Q: What is the target, and where does the binder sit on it?

A: It is a putative host cell surface-exposed lipoprotein with an Ltp-like helix-turn-helix region, from an unclassified Streptococcus; the sequence may be just one domain. The site spans helices and loops, mixing aromatic, small polar and charged side chains. None of the binders here has been made or tested, so all structures and outcomes are predictions.

Q: The target sequence is: MLIFEGFNSDTAQYAINHLQADYKANALAKARDYRKYSNLSKTQIYDWLTSPSIDKFTKEEANYAIQHLGD

The starting antibody Fv is: VH: EVQLQESGPSLVKPSQTLSLTCSVTGVSVTSIGLNWIRKFPGNKFEYMGYISDSGSADYNPSLKSRISFTRDTSKNQFYLKLNSVTTEDTATYYCAIFLGGIWGAGTTVTVSS VL: DVVMTQSPVSLPVSLGDQASISCRSSQSLLDSNGGTWLHWFLQKPGQSPKLLIYKVSNRFSGVPDRFSGSGSGTDFTFKISRVEAEDLGVYFCFQETHWPDTFGGGTKLEIK

This is the structural model for those sequences.
């Protein structure tokens, strides 16, 4: 938790929002790599991103990646 | 075109360390994670573990005290080290990416006196 | 570790036959998000393994529609609707729901 002595709730929320954006950006970057280096469909890329032993992205992060991947 | 090729010794003596290389072409090792898998005589596969695109590694607990994965981003290679080998480590060793969508050709290692 | 049990160990068939392979896991392969991470690979003689079916029933790119998978929980089936000579080799189920990932013991498809 980023809320402790020396921080306020606005500063903590800003840090949390940036971490969430970083994870989504990482998922999107990975999705672009899969499309670039393989013939995976968007459904397959979603499955690869959410693999429990490999990429382990959350459903939210993988959905973000698929929504922003483009055609 | 993405390709993987395993290399290393074909014969290793018991108690020695097995060192294998997976050479990658067509993609940077910083953009992919790599699986190590081996196939024993008799058609038995063992998943050995995974090294991520950030370089962090997850090992099969059965091997954790003996195994390590590393990589060299300038040579675009992944490495496997397996310490204190016995004849039970005789196998064909594979590297694979994309959830097993691309495999190397495999390299056969015999552990014998 | 999750034990994956395949049957039969050897499956002799004639060309054009339907083939069916069973895979059973010692634990449910359903994860907390509703995914079931059971995959099927084929290793043909002298070749590296290749992915055929992922997440129970999804054919990987380029895999003919005569190959199919089904099942849930702990019981899974792989089928070939009409066996062709090029289908011979050893078929493996593989789970990644539970670390460490584990393979089944293999089913050798042989043409009579």
């Amino acid at each position: 938790m980023l809320i402790f002595e020396g921080f306020n709730s606005d500063t903590a929320q800003y840090a949390i929002n940036h971490l969430q954006a970083d994870y989504k950006a990482n998922a999107l970057a990975k999705a672009r790599d899969y499309r670039k280096y393989s013939n995976l469909s968007k459904t397959q890329i979603y499955d690869w991103l959410t693999s429990p032993s490999i990429d382990k992205f959350t459903k939210e992060e993988a959905n973000y990646a698929i929504q922003h991947l483009g055609d | 075109e993405v390709q993987l090729q395993e290399s290393g010794p074909s014969l290793v003596k018991p108690s020695q360390t097995l060192s294998l290389t997976c050479s990658v072409t067509g993609v940077s090792v910083t953009s992919i994670g790599l699986n190590w898998i081996r196939k024993f005589p008799g058609n038995k596969f063992e998943y050995m573990g995974y090294i991520s695109d950030s370089g962090s590694a997850d090992y099969n607990p059965s091997l954790k005290s003996r195994i390590s994965f590393t990589r060299d981003t300038s040579k675009n290679q992944f490495y496997l080290k397996l310490n204190s080998v016995t004849t039970e480590d005789t196998a064909t060793y594979y590297c694979a990416i994309f959830l097993g969508g691309i495999w190397g050709a495999g390299t056969t290692v015999t552990v014998s006196s | 570790d999750v034990v994956m049990t395949q049957s039969p160990v050897s499956l002799p068939v004639s060309l054009g036959d339907q083939a069916s392979i069973s895979c059973r896991s010692s634990q449910s392969l359903l994860d907390s998000n509703g995914g079931t991470w059971l995959h099927w690979f084929l290793q043909k003689p002298g070749q590296s393994p290749k992915l055929l079916i992922y997440k129970v029933s999804n054919r990987f790119s380029g895999v003919p529609d005569r190959f199919s998978g089904s099942g849930s929980g702990t019981d899974f089936t792989f089928k070939i609707s009409r066996v062709e000579a090029e289908d011979l080799g050893v078929y493996f189920c593989f789970q990644e729901t539970h670390w460490p990932d584990t393979f089944g013991g293999g089913t050798k498809l042989e043409i009579k």

How do we tell the residues apart?

A: H: and L: mark the binder's heavy and light chains, and residues without a prefix are the target's. Numbering runs sequentially along each chain, not by an antibody scheme.

Q: What happens to binding if the first trial takes L: phenylalanine 60 to valine and L: glutamate 96 to serine?

A: L:Phe60 rests against Leu40 and Trp48, while L:Glu96 hydrogen-bonds to Ser51 and Ser53 and touches Pro52. Predicted binding gets much weaker than the starting design's. No reliable pose emerges. The shorter side chains may fall short of their partners, but their effects cannot be separated.

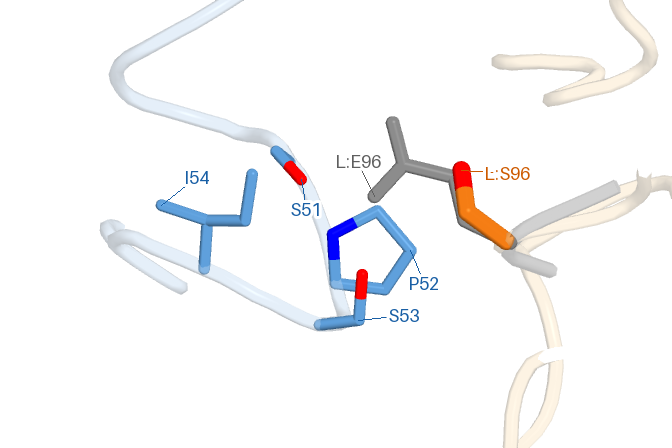
L: glutamate 96 to serine near Ser51, Pro52 and Ser53, with the old side chain gray, the new one orange and target residues blue. Dashes in these pictures mark polar contacts in a single prediction; a bond that most other predictions lack is treated as absent in the text.

Q: Is it true, as my colleague thinks, that L: lysine 55 to asparagine with L: phenylalanine 60 to tyrosine binds more poorly than the best design so far?

A: L:Lys55 forms a salt bridge with Asp47, and L:Phe60 contacts Leu40 and Trp48. Yes, predicted binding is far poorer. The binder cannot be placed with confidence; losing the charge pair is one plausible cause.

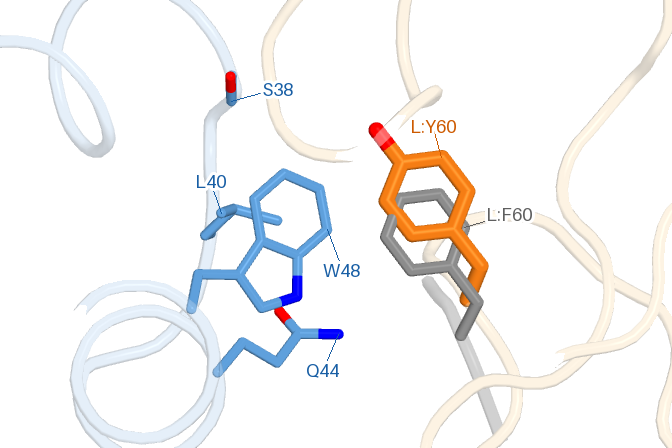
L: phenylalanine 60 to tyrosine beside Leu40, Gln44 and Trp48.

Q: Is the interaction likely to be reinforced by H: glycine 33 to arginine with L: threonine 97 to tryptophan?

A: H:Gly33 only grazes Lys30, as L:Thr97 does Pro52. No, it is predicted to be severely undermined. The pose is uncertain, and there may be too little room for one or both bulky replacements.

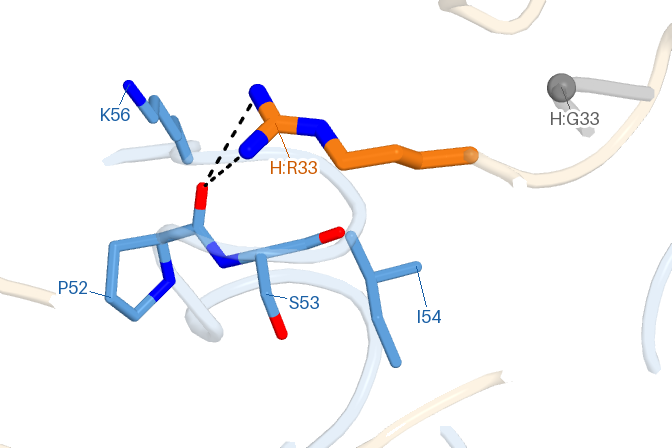
H: glycine 33 to arginine, shown with Ser53, Ile54 and Lys56.

Q: Give a verdict on H: glycine 26 to lysine: tighter, looser or the same?

A: H:Gly26 lies just within reach of Tyr37. Looser, by prediction. There is no dependable pose to explain it, though glycine may permit a loop shape that lysine resists.

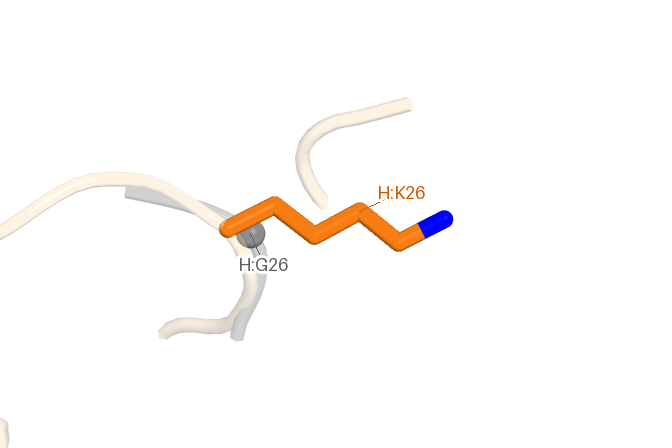
H: glycine 26 to lysine, with the variant laid onto the earlier design's pose.

Q: True or false: H: leucine 99 to proline would cost some binding.

A: H:Leu99, in the third heavy-chain loop, sits against Trp48 and Ile54. False; it gains predicted binding and becomes the best design so far. H:Pro99 meets Tyr34 and Trp48, and H:Ile32 and H:Ile97 reach Tyr37. In exchange, H:Phe98 loses Tyr34, Ser38 and its backbone hydrogen bond to Trp48, and H:Asp53 nears the like-charged Asp33. Proline may stiffen the loop in a shape that suits this aromatic patch.

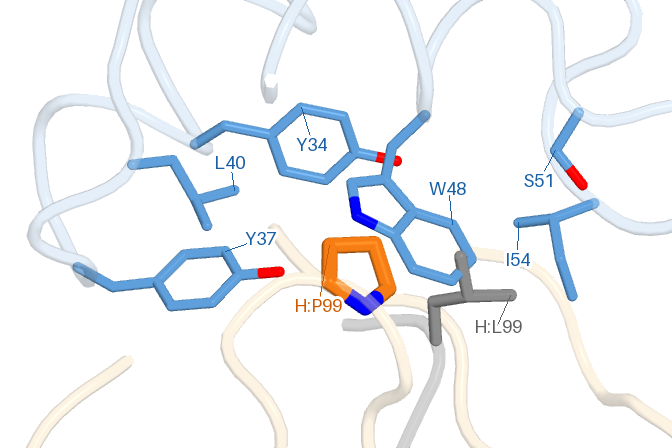
H: leucine 99 to proline among Tyr34, Tyr37, Trp48 and Ile54.

Q: With proline carried forward, what happens if we take L: serine 61 to valine and L: aspartate 101 to histidine?

A: L:Ser61 hydrogen-bonds to Gln44, and L:Asp101 to Ser53. Computed binding gets much weaker. No trustworthy pose results. Valine lacks a hydroxyl, and histidine may replace aspartate poorly as an acceptor; either could matter.

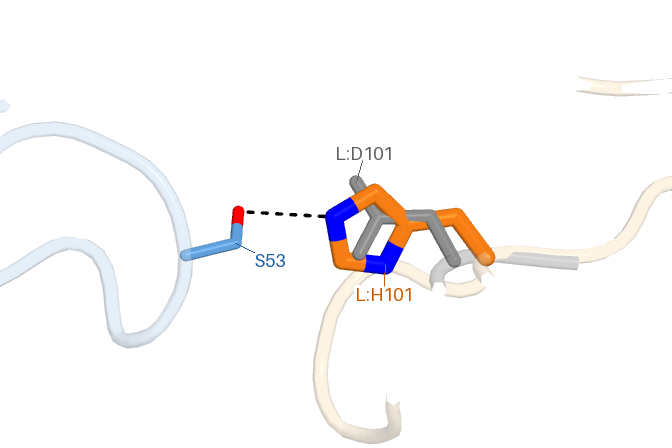
L: aspartate 101 to histidine beside Ser53.

Q: My colleague expects poorer binding from H: aspartate 58 to phenylalanine. Do you agree?

A: H:Asp58, salt-bridged to Lys56 at the start, now only brushes it. Yes, predicted binding is far poorer. H:Phe58 finds no lasting partner, although H:Phe98 picks up Ile54. Even a loosely paired negative charge near that lysine may be valuable.

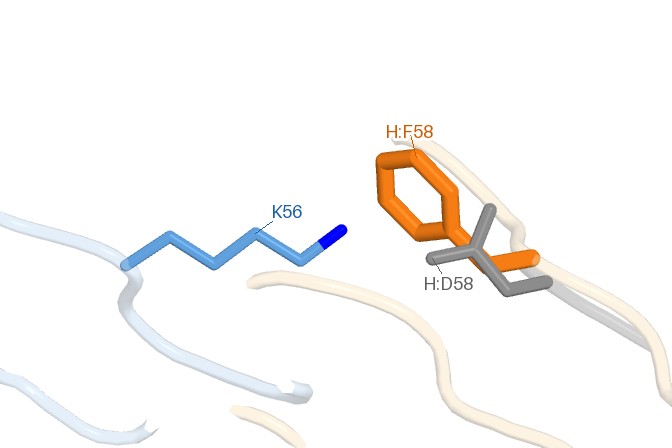
H: aspartate 58 to phenylalanine near Lys56.

Q: Is L: glutamate 96 to leucine likely to reinforce the interaction?

A: L:Glu96, in the third light-chain loop, hydrogen-bonds to Ser51 and Ser53. No, the prediction is that it undermines it. L:Leu96 manages only a backbone hydrogen bond to Ser53. L:Trp37 gains Trp48, but H:Ile32 and H:Ile97 leave Tyr37. The target's serines probably prefer a polar partner.

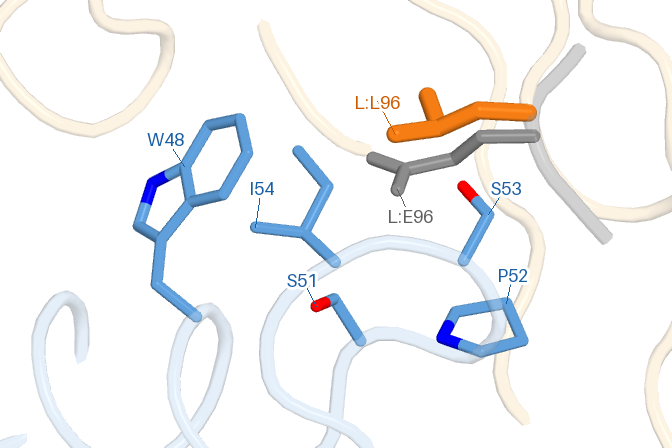
L: glutamate 96 to leucine near Trp48, Ser51 and Ser53.

Q: Tighter, looser or the same for L: tryptophan 37 to tyrosine?

A: This framework tryptophan lies across Asp47, Thr50, Ser51 and Pro52. Much looser, as modelled. L:Tyr37 hydrogen-bonds to Thr50 and its backbone and keeps the other packing except with Asp47, while H:Ile97 loses Tyr37. The new bonds apparently cannot replace the broad indole surface.

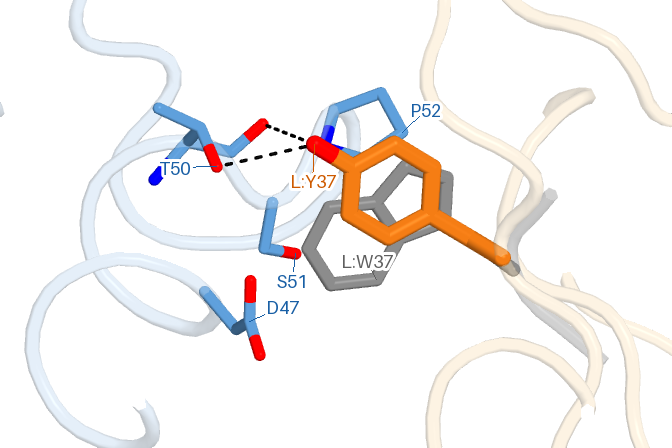
L: tryptophan 37 to tyrosine beside Asp47, Thr50, Ser51 and Pro52.

Q: True or false: L: tryptophan 37 to valine would cost binding.

A: The tryptophan covers that same stretch from Asp47 to Pro52. True, and the predicted loss is large. No pose is convincing. As with tyrosine, a smaller side chain seems unable to fill the space.

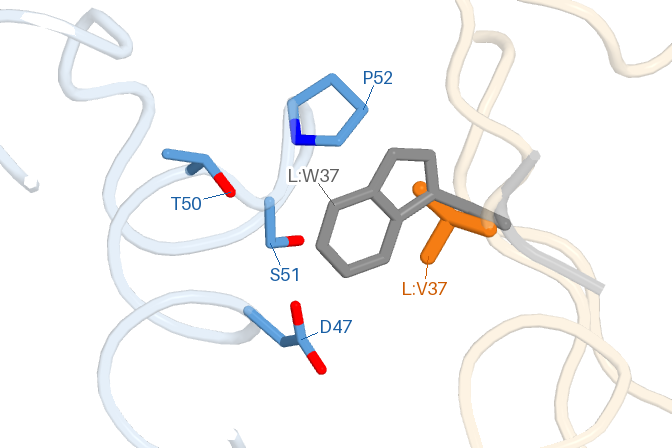
L: tryptophan 37 to valine, shown with Asp47, Thr50, Ser51 and Pro52.

Q: What happens with H: serine 31 to arginine and L: phenylalanine 60 to glutamine?

A: H:Ser31 touches Asp33, and L:Phe60 touches Leu40. Predicted binding improves, and both substitutions are carried forward. H:Arg31 forms a salt bridge with Asp33 and a backbone hydrogen bond to Lys30, while L:Gln60 skims Gln44. H:Phe98 gains Ile54, H:Ile32 and H:Ile97 lose Tyr37, and H:Asp53 no longer crowds Asp33. Better charge matching is a plausible reason, though neither substitution is tried alone.

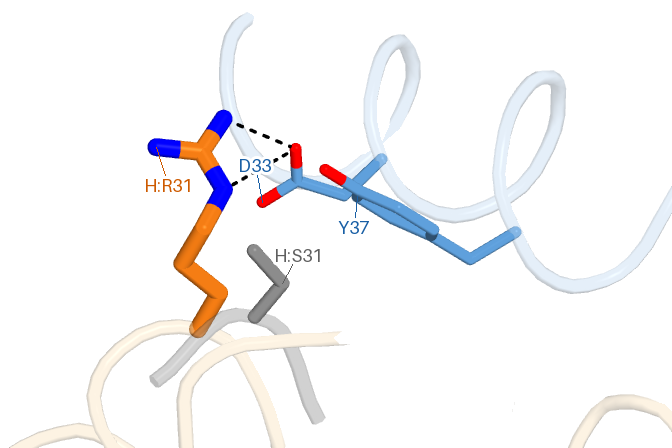
H: serine 31 to arginine near Asp33 and Tyr37.

Q: My colleague thinks H: isoleucine 32 to glutamate with L: lysine 55 to alanine binds more poorly. Is that so?

A: H:Ile32 hardly reaches Lys30, whereas L:Lys55 pairs with Asp47. Yes, far more poorly in the prediction. H:Glu32 only grazes Lys30, Tyr34 and Ser38, and L:Ala55 holds no stable contact. Added packing elsewhere on Trp48 and Pro52 does not compensate. The missing salt bridge is again a suspect.

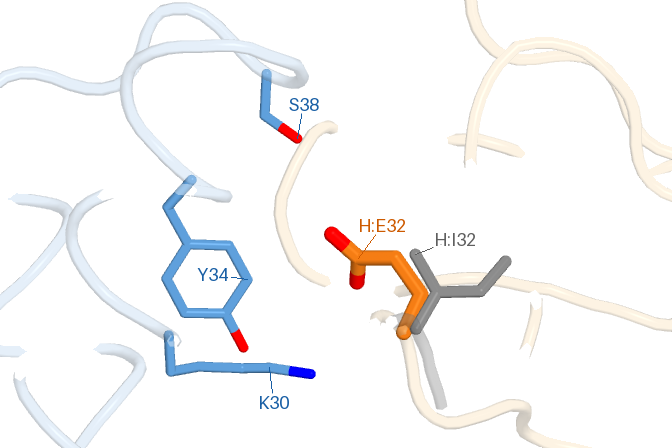
H: isoleucine 32 to glutamate near Lys30, Tyr34 and Ser38.

Q: Would L: tyrosine 54 to histidine with L: glutamate 96 to leucine reinforce the interaction?

A: L:Tyr54 lies against Gln44, Asp47 and Trp48 and hydrogen-bonds to Asp47; L:Glu96 bonds to Ser51 and Ser53. No, it is expected to be undermined. L:His54 keeps the Asp47 bond and Trp48 contact, while L:Leu96 touches Trp48 and makes a backbone bond to Ser53. Among other shifts, the salt bridge from H:Asp58 to Lys56 disappears. The leucine probably contributes, since it also lowers predicted binding alone.

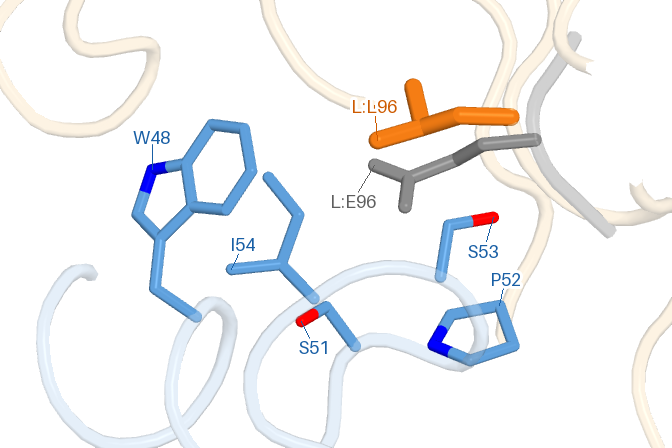
L: glutamate 96 to leucine among Trp48, Ser51, Pro52 and Ser53.

Q: What is the verdict on H: proline 99 to threonine with L: aspartate 101 to alanine?

A: H:Pro99 contacts Tyr34 and Trp48, and L:Asp101 hydrogen-bonds to Ser53. Much looser, by prediction. H:Thr99 keeps both aromatic neighbours, but H:Phe98 loses Trp48. L:Ala101 lets go of Ser53, and L:Glu96 now bonds to that serine only through backbone. A more flexible loop, a poorer hold on Ser53, or both could be responsible.

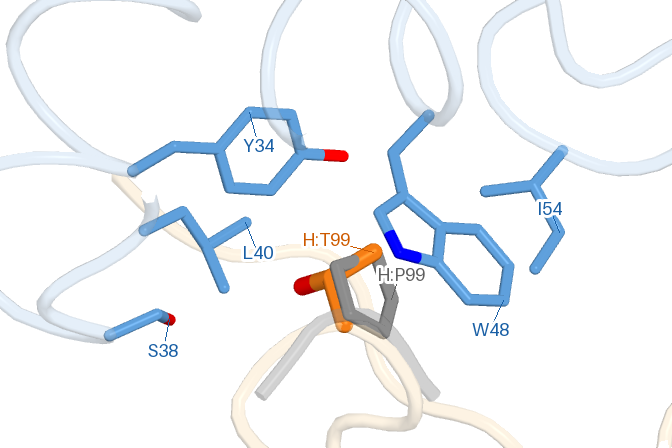
H: proline 99 to threonine near Tyr34, Trp48 and Ile54.

Q: True or false: H: isoleucine 32 to leucine would cost binding.

A: H:Ile32 has just a glancing contact with Lys30. False; predicted binding stays about the same, and the substitution is not kept. H:Leu32 leans on Tyr34, which seemingly adds little.

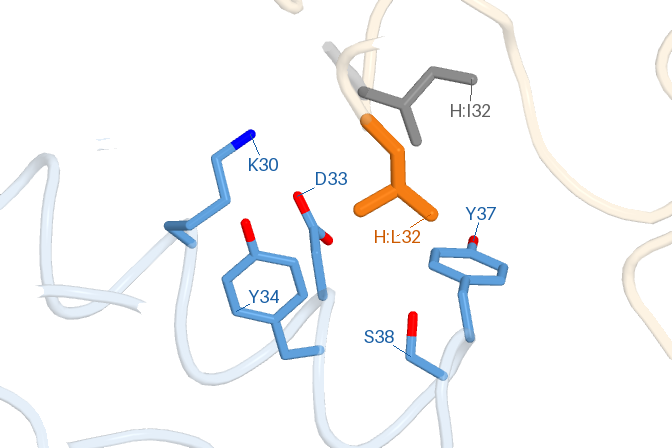
H: isoleucine 32 to leucine near Lys30, Tyr34 and Tyr37.

Q: What happens if we go with H: phenylalanine 98 to tryptophan and H: glycine 100 to glutamine?

A: H:Phe98 rests on Trp48 and Ile54, while H:Gly100 brushes Ser38 and Leu40. Modelled binding gets weaker. H:Trp98 keeps the same partners, H:Gln100 hydrogen-bonds to Ser38 and H:Arg31 reaches Tyr37, though L:Ser61 loses its bond to Gln44. These contacts do not readily explain the decline.

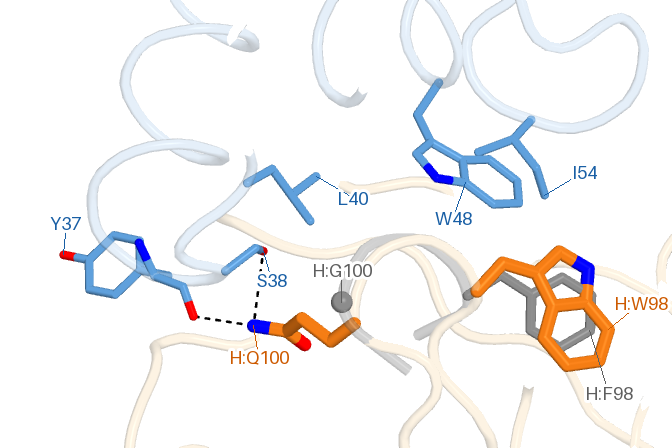
H: phenylalanine 98 to tryptophan and H: glycine 100 to glutamine near Ser38, Trp48 and Ile54.

Q: Does L: tyrosine 54 to phenylalanine with L: aspartate 101 to glutamine bind more poorly, as my colleague believes?

A: L:Tyr54 contacts Gln44 and Trp48 and hydrogen-bonds to Asp47; L:Asp101 bonds to Ser53. Yes, predicted binding is poorer. L:Phe54 still lies against Asp47 and Trp48 but lacks the hydrogen bond. L:Gln101 scarcely meets Ser53 and Ile54, and L:Trp99 loses Ser53, among other rearrangements. Either substitution could be the cause.

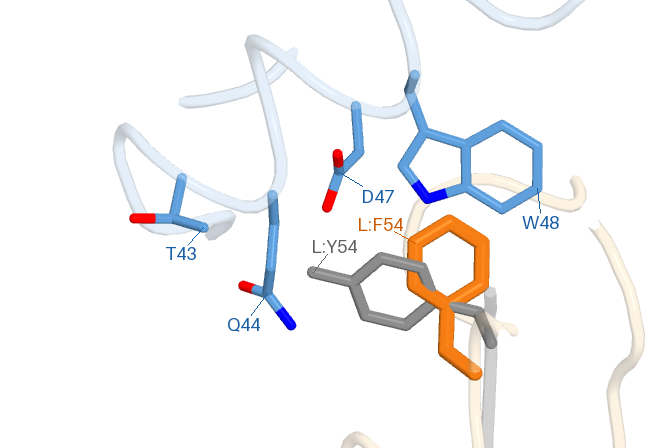
L: tyrosine 54 to phenylalanine beside Gln44, Asp47 and Trp48.

Q: Is the interaction likely to be reinforced by H: glycine 100 to leucine with L: tyrosine 54 to phenylalanine?

A: H:Gly100 skims Ser38 and Leu40, and L:Tyr54 engages Gln44, Asp47 and Trp48. Yes, it is predicted to be reinforced, and both substitutions are kept. H:Leu100 settles against Tyr37, and L:Phe54 against Asp47 and Trp48. H:Pro99 gains Ile54, and L:Glu96 adds Pro52 and a bond to the Ser53 backbone, while L:His39 loses Trp48 and L:Ser61 loses Gln44. Covering Tyr37 with a nonpolar side chain may help, though the credit cannot be divided. Since L:Phe54 is tolerated here, L:Gln101 looks the likelier liability in the previous trial.

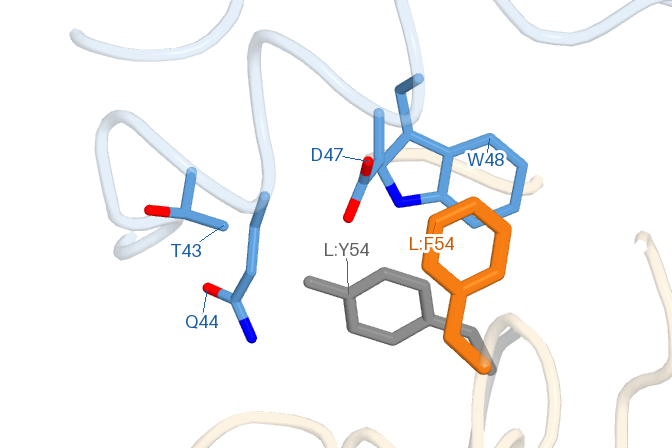
L: tyrosine 54 to phenylalanine, shown with Thr43, Gln44, Asp47 and Trp48.

Q: Which design is best overall?

A: The one carrying H:Arg31, H:Pro99, H:Leu100, L:Phe54 and L:Gln60. It is predicted to bind far better than the start, with a confidently modelled interface. Its sequence is: VH: EVQLQESGPSLVKPSQTLSLTCSVTGVSVTRIGLNWIRKFPGNKFEYMGYISDSGSADYNPSLKSRISFTRDTSKNQFYLKLNSVTTEDTATYYCAIFPLGIWGAGTTVTVSS VL: DVVMTQSPVSLPVSLGDQASISCRSSQSLLDSNGGTWLHWFLQKPGQSPKLLIFKVSNRQSGVPDRFSGSGSGTDFTFKISRVEAEDLGVYFCFQETHWPDTFGGGTKLEIK

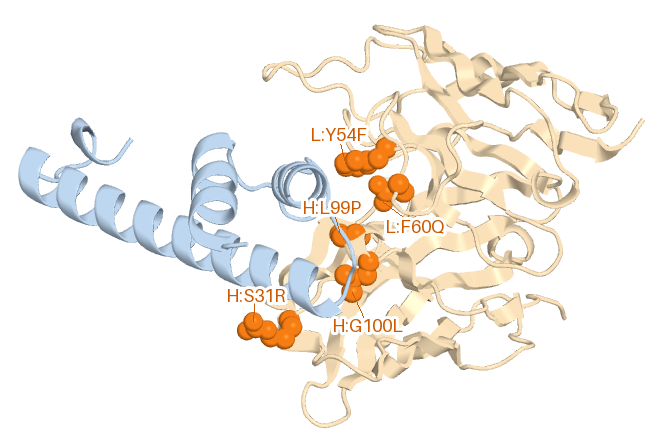
The whole final complex, with the target pale blue, the binder pale orange and side chains that differ from the start as orange spheres.

Q: What does this target want from a binder?

A: The predictions favor nonpolar cover for Tyr34, Tyr37, Trp48 and Ile54, supplied by H:Phe98, H:Pro99 and H:Leu100, with an aromatic ring at L:54 and the broad L:Trp37 alongside. Around that core they favor opposite charges: H:Arg31 with Asp33, H:Asp53 with Lys30, H:Asp58 with Lys56 and L:Lys55 with Asp47. For the loop holding Ser51 and Ser53, they favor the acceptors L:Glu96 and L:Asp101. Single substitutions support H:Pro99, L:Trp37, H:Asp58 and L:Glu96; the rest relies on paired substitutions or contacts alone.

They argue against shrinking L:Trp37, making those charged partners nonpolar, or assuming that a lightly engaged glycine is free to change. An extra hydrogen bond does not guarantee better predicted binding, especially when packing is given up for it.